# A minibinder against the ribonuclease VapC

A tryptophan, with a phenylalanine beside it, is the landmark of this largely helical site on ribonuclease VapC from an unclassified Novosphingobium. Every structure and outcome here is computed, and none has been confirmed by experiment.

Target sequence: MIILDASVAVKWFIREISSDEADRLLGSAEPLFAPDLFVIEVAAALVRKANMDKSNRSASEAGLASFGEMLAHDVVRIEATRIPDMMAASRLALDLGHPLKDCIYLALAMKMGCELLTCDLRFATKARGTWTKIRVLEG

Starting binder, 65 residues: DRLRELLRREIRRYAPDLDPEEVEWQTELQERMVEKYLRQHPDDDLTDEELVDKFMSEFGLFPKN

The predicted pose of the binder on its target:
């Protein structure tokens, strides 16, 4: 089981930043989970890509549709962030001096007892003293 | 592969403005998602046509033109 940061998943939907390692993860048997914030963050990245350059509109729309299919069929399973989860993430964020959004992913990984996969080396370095099961995707 | 050809055809139908490299990219992405879905549901006996219909349902939410 792996908790996905949005930074990993966007590599599946944006060709210019794609990664063979990310593609192999999607094609693997590994069960993938993410908090509900993930849905907003991936969609926001695709919308931003389209808004930055209208030539990206069709590719971003196809990516959003593919993301919708991924969610509709539980290819990545979404875990709801309840009040206790938000409180746990807030404590992590305050302790680490780090933005809350990344700590929502960290708190879920700790709750489920599984690895967090992220592209954010700086966050991974800060958090490793709290949770050793953090892996950084190169790229 | 029949699944891949069906996916490619549907992507071209719903997103006709994509260049060929982007079509192939999206086709490969859909194929990976279908394969992962099948690993999660080993007892599903959907045909390739049924899988394509299932995984192309959200593509109709965006304008085709």
């Amino acid at each position: 089981m792996i908790i996905l940061d949005a930074s990993v998943a966007v590599k599946w939907f944006i060709r210019e930043i794609s990664s063979d390692e990310a593609d192999r993860l999607l094609g693997s048997a590994e069960p993938l989970f993410a908090p509900d914030l993930f849905v907003i963050e991936v969609a926001a990245a695709l919308v931003r890509k389209a808004n930055m350059d209208k030539s990206n509109r069709s590719a971003s729309e196809a990516g959003l549709a593919s993301f919708g299919e991924m969610l509709a069929h539980d290819v990545v399973r979404i875990e709801a962030t309840r009040i206790p989860d938000m409180m746990a993430a807030s404590r992590l964020a305050l302790d680490l001096g780090h933005p809350l959004k990344d700590c929502i992913y960290l708190a879920l990984a700790m709750k489920m007892g599984c690895e967090l996969l992220t592209c954010d080396l700086r966050f991974a370095t800060k958090a490793r003293g709290t949770w050793t099961k953090i892996r950084v995707l190169e790229g | 592969d029949r699944l891949r050809e069906l996916l490619r055809r549907e992507i071209r139908r719903y997103a006709p403005d994509l260049d060929p490299e982007e079509v192939e990219w999206q086709t490969e992405l859909q194929e990976r998602m279908v394969e992962k879905y099948l690993r999660q549901h080993p007892d599903d006996d959907l045909t390739d046509e049924e899988l394509v219909d299932k995984f192309m349902s959200e593509f109709g939410l965006f304008p085709k033109n």

The binder lays its second helix across target W12, F13 and L26, and its third along the target helix bearing S66, E69 and H73. All mutations are in the binder. Each mutant is compared with the parent sequence, the best design so far, and replaces it only if predicted to bind better.

## The second helix and the loop before it

K36I is predicted to loosen the binder's hold. The lysine lies against target L26, L32 and V75 and hydrogen-bonds to the backbone of target S28 and E30. Isoleucine keeps L26 and V75 but loses the rest. The position seems to need both a long carbon stem and a hydrogen-bonding tip.

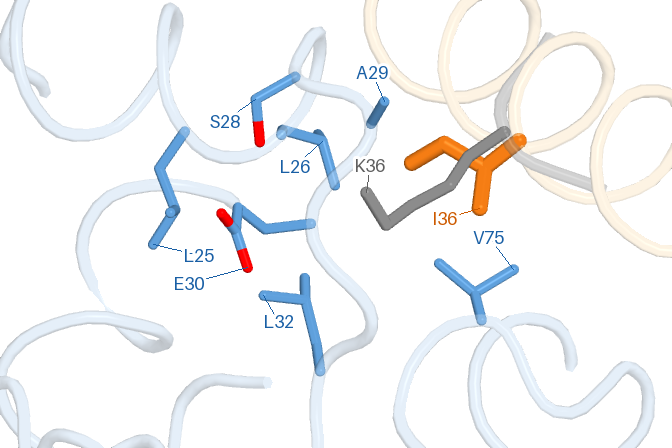
K36I near target L26, S28, E30, L32 and V75, with the old side chain gray, the new one orange and target residues blue. Each close-up shows one of several predicted models, with close polar atoms joined by dashes; the text counts only contacts that most of the models share.

With L29F, the binder is expected to bind worse. Leucine rests on target W12 and F13, and phenylalanine also reaches L26, S66 and M70. However, binder M33 loses L26 and S66, and binder Q26 loses its hydrogen bond to S66. The ring probably crowds its neighbors out.

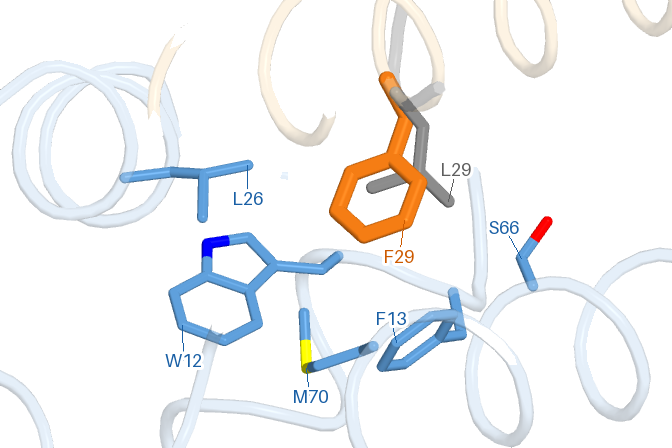
L29F with target W12, F13, L26, S66 and M70.

D17E makes no real difference to predicted complex formation. The aspartate only grazes target S58, while the longer glutamate hydrogen-bonds to it. A bond from a loop, probably competing with water, may be worth little.

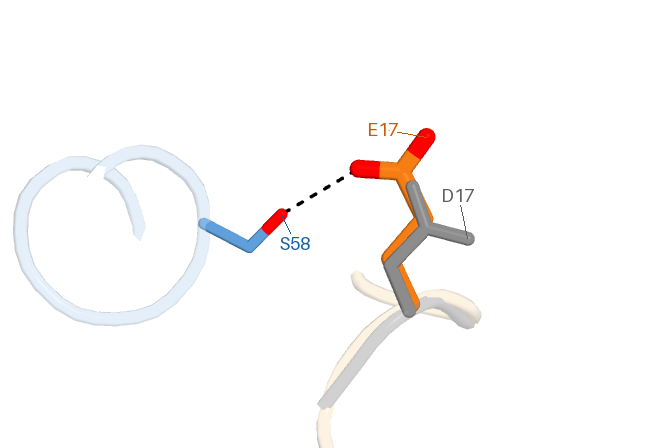
D17E beside target S58.

For Y37P, the computed verdict is strongly unfavorable. The tyrosine hardly meets target H73, yet the mutant cannot be placed reliably on the target. Proline lacks the amide hydrogen a helix needs, so it likely distorts the second helix.

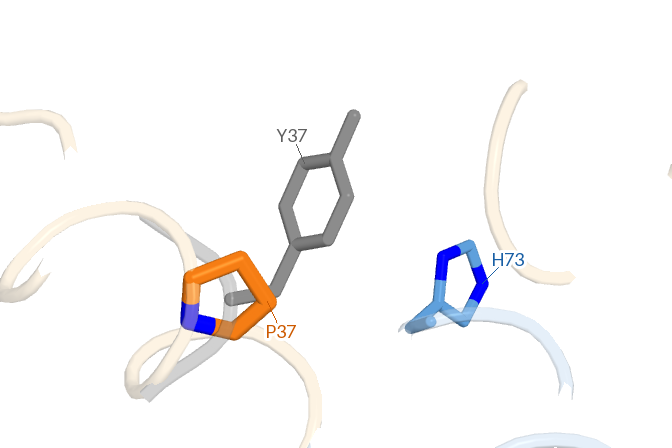
Y37P beside target H73.

For D19E, binding is expected to hold. The loop aspartate brushes target R15, and glutamate makes no lasting contact, so little seems to be at stake.

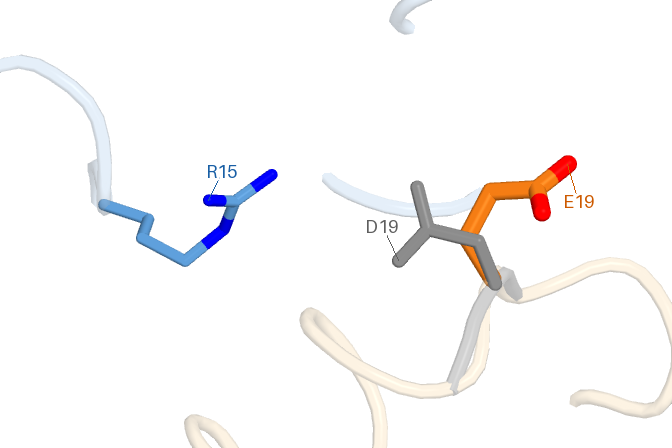
D19E near target R15.

## The third helix at target E69 and H73

S57K is a neutral change in the prediction. Serine hydrogen-bonds to target E69 through both side chain and backbone. Lysine keeps only the backbone bond and forms no salt bridge, suggesting that the serine hydroxyl is dispensable.

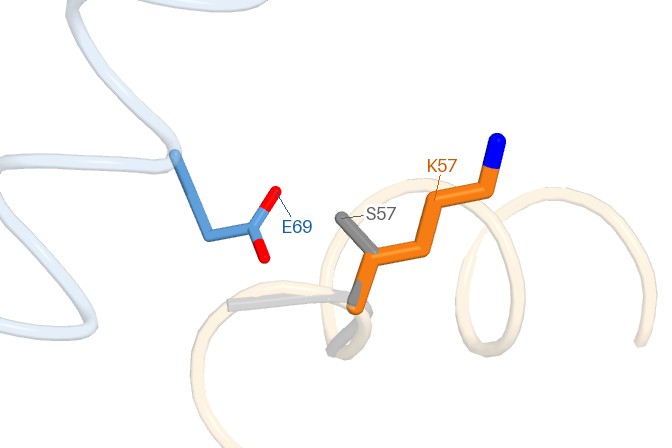
S57K beside target E69.

F55S leaves the predicted hold far looser. The phenylalanine sits against target H73, and with serine no dependable arrangement of the complex emerges. A small polar side chain cannot replace that ring, which may also support the binder's own fold.

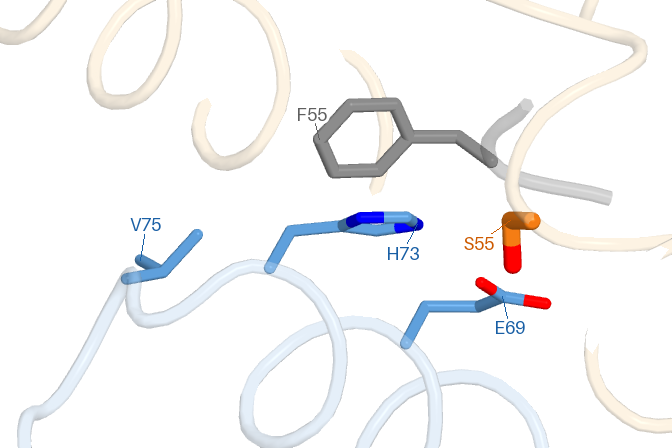
F55S laid onto the parent's pose, with target E69, H73 and V75.

## The aromatic patch at target W12

With W25F, the binder is modelled as binding better. Tryptophan touches target R15 and S18. Phenylalanine keeps both and adds W12, F13 and I14, apparently because the smaller ring settles closer to this hydrophobic patch. The mutant becomes the parent sequence.

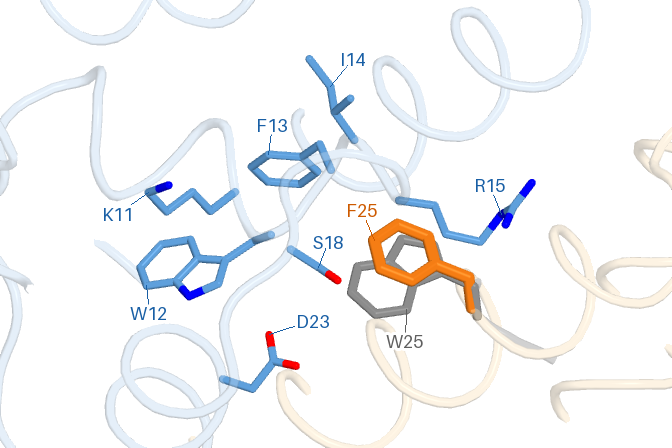
W25F with target W12, F13, I14, R15 and S18.

## The third helix along target G68 to H73

E58L brings a predicted gain in complex formation. The glutamate lies on target G68 and E69, putting negative charges close together. Leucine preserves that packing and the backbone hydrogen bond to E69 while removing the like charge, which likely explains the gain. Although binder Q26 loses its bond to target S66, the mutation is carried forward.

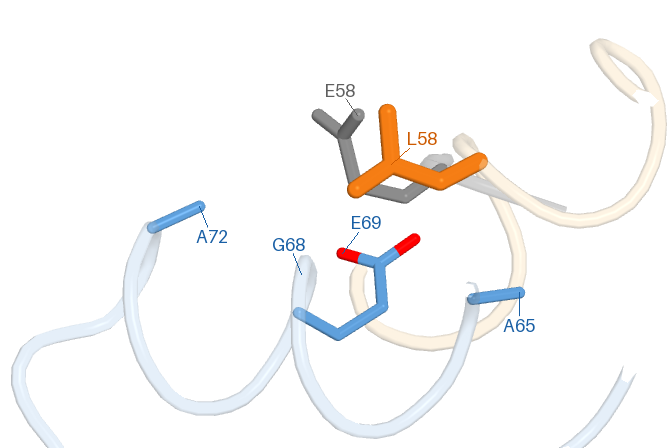
E58L with target A65, G68, E69 and A72.

The computed call on K54V is unfavorable. Both residues touch target H73 and hydrogen-bond to it through their backbone, so the contacts do not explain the loss. Valine's poorer fit to helices may contribute.

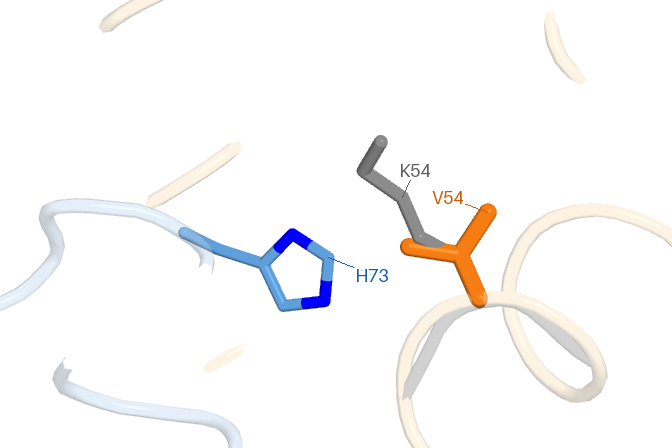
K54V beside target H73.

## The second helix around target L26 and S66

For Q30L with R39K, binding is expected to rise. Leucine trades glutamine's hydrogen bond to target S66 for packing against it. Lysine, like arginine, bonds to the backbone of target G27 and rests on A29. Binder K36 gains a bond to the backbone of target L25, while binder F55 leaves target V75. The mutations cannot be credited separately, and both enter the parent sequence.

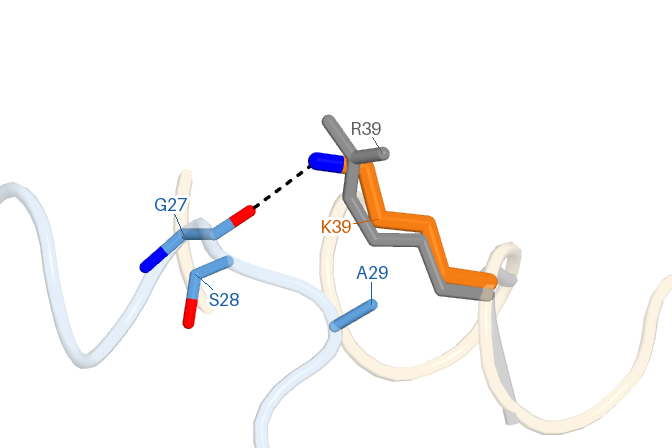
R39K with target G27, S28 and A29.

R32K with K54A is a predicted setback. Lysine at 32 still touches target D23 and L26 but loses arginine's salt bridge to D23. Alanine at 54 keeps the backbone bond to target H73 but no longer lies against it. Either loss could be responsible.

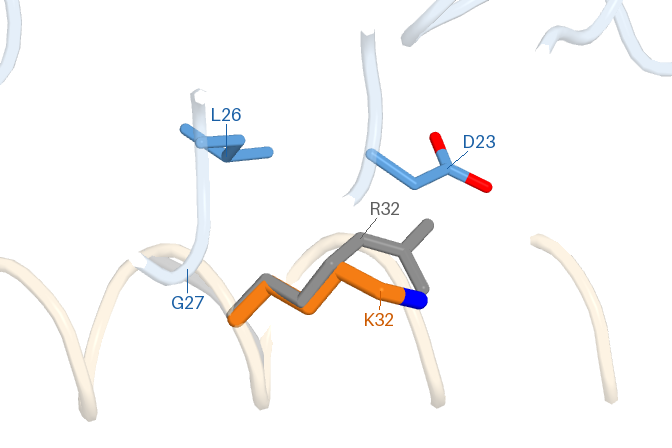
R32K with target D23, L26 and G27.

F25M with L29A makes the modelled hold much looser. Both original side chains cover target W12 and F13, and the mutant has no trustworthy binding position. Swapping a ring for a flexible chain while shortening its neighbor plausibly leaves too little to grip the patch.

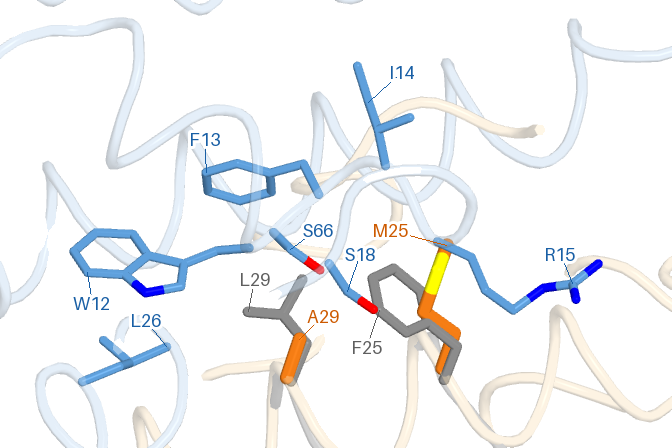
F25M and L29A laid onto the parent's pose, with target W12, F13, I14, R15 and S18.

With L29A and E35M, the binder is predicted to bind worse. Leucine touches target W12, F13 and S66, whereas alanine scarcely reaches W12. Position 35 goes from skimming target G27 to no stable contact. Binder Y14 picks up target E61 and A62, but binder M33 loses L26 and E69. The missing leucine is the likelier cause, though it is not isolated. The milder loss here hints that F25M adds to the damage in the previous mutant.

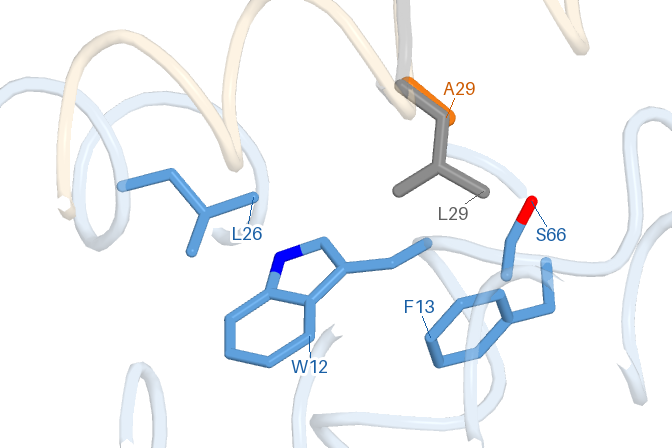
L29A with target W12, F13, L26 and S66.

M33L leaves predicted complex formation about the same, and methionine stays. Leucine gives up target E69 but keeps L26, S66 and M70, so either hydrophobic side chain appears to suit this space.

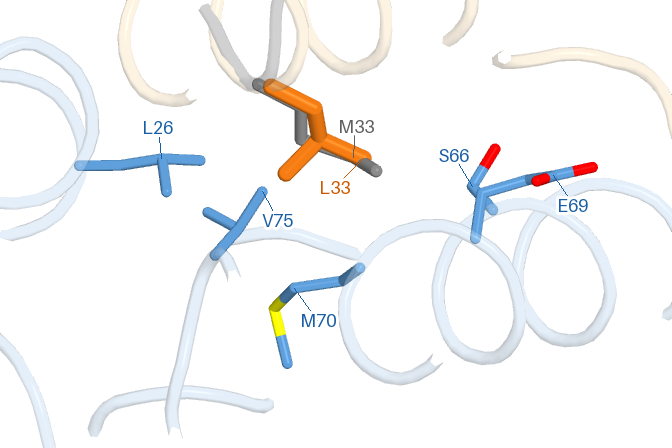
M33L with target L26, S66, E69 and M70.

## The N-terminus and the third helix

The computed verdict on D1S is neutral. Neither residue has a lasting contact with the target. Far along the chain, binder K64 gains bonds to target S58 and E61, without evident benefit.

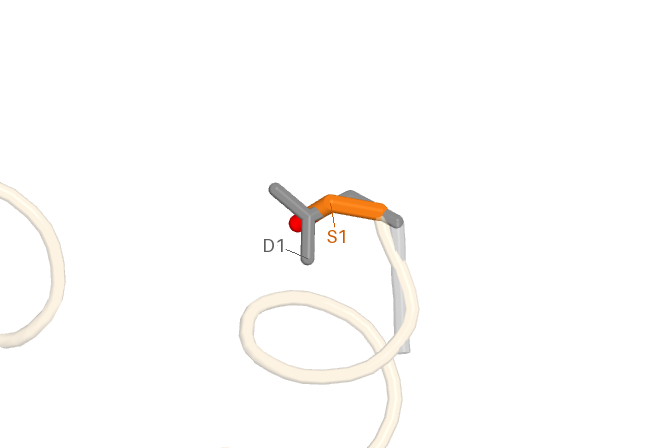
D1S, with no target residue close enough to be drawn.

For S57G, binding is expected to stay level, and the parent sequence stands. Glycine retains the backbone hydrogen bond to target E69. As with S57K, the serine side chain appears unnecessary.

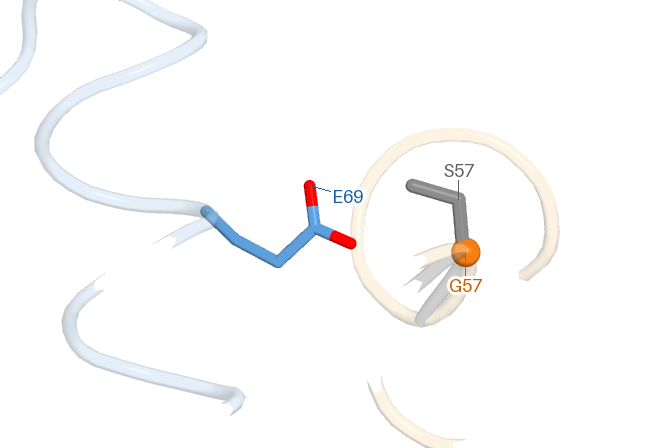
S57G beside target E69.

## The complete interface

The best design carries W25F, Q30L, R39K and E58L. It is predicted to bind far better than the starting binder, with a confidently modelled interface.

Final sequence: DRLRELLRREIRRYAPDLDPEEVEFQTELLERMVEKYLKQHPDDDLTDEELVDKFMSLFGLFPKN

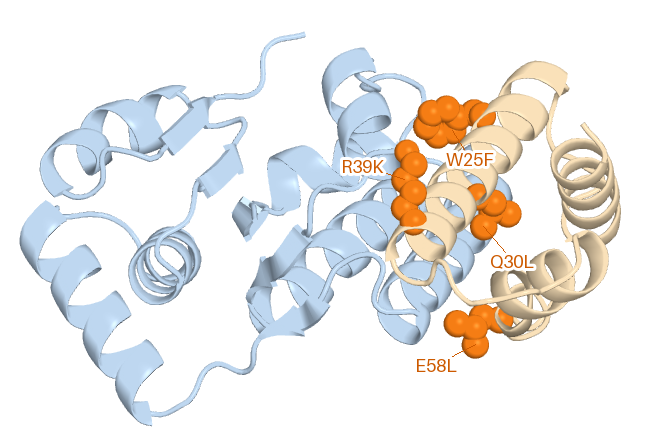
The final complex, with the target pale blue, the binder pale orange and the side chains that differ from the start as orange spheres.

The predictions favor hydrophobic side chains of matched size over target W12 and F13: phenylalanine at binder position 25 and leucine at 29. Methionine or leucine serves at 33, against target L26 and M70. Near target E69 they prefer leucine to an acid at 58, and at target H73 they favor keeping binder F55 and K54.

Around the target's L26 and the loop after it, they favor long basic side chains. Binder K36 reaches the target backbone, and binder R32 pairs with target D23, though its value is not tested alone. Binder L30 and K39 are supported as a pair. Binder E21 and E22 form salt bridges with target R15 but remain untested.

Positions 1, 17, 19 and 57 tolerate the substitutions tried. The predictions argue against proline within the second helix, an oversized ring at 29, shortening the lysines at 36 and 54, and stripping away the hydrophobic bulk that meets target W12, F13 and H73.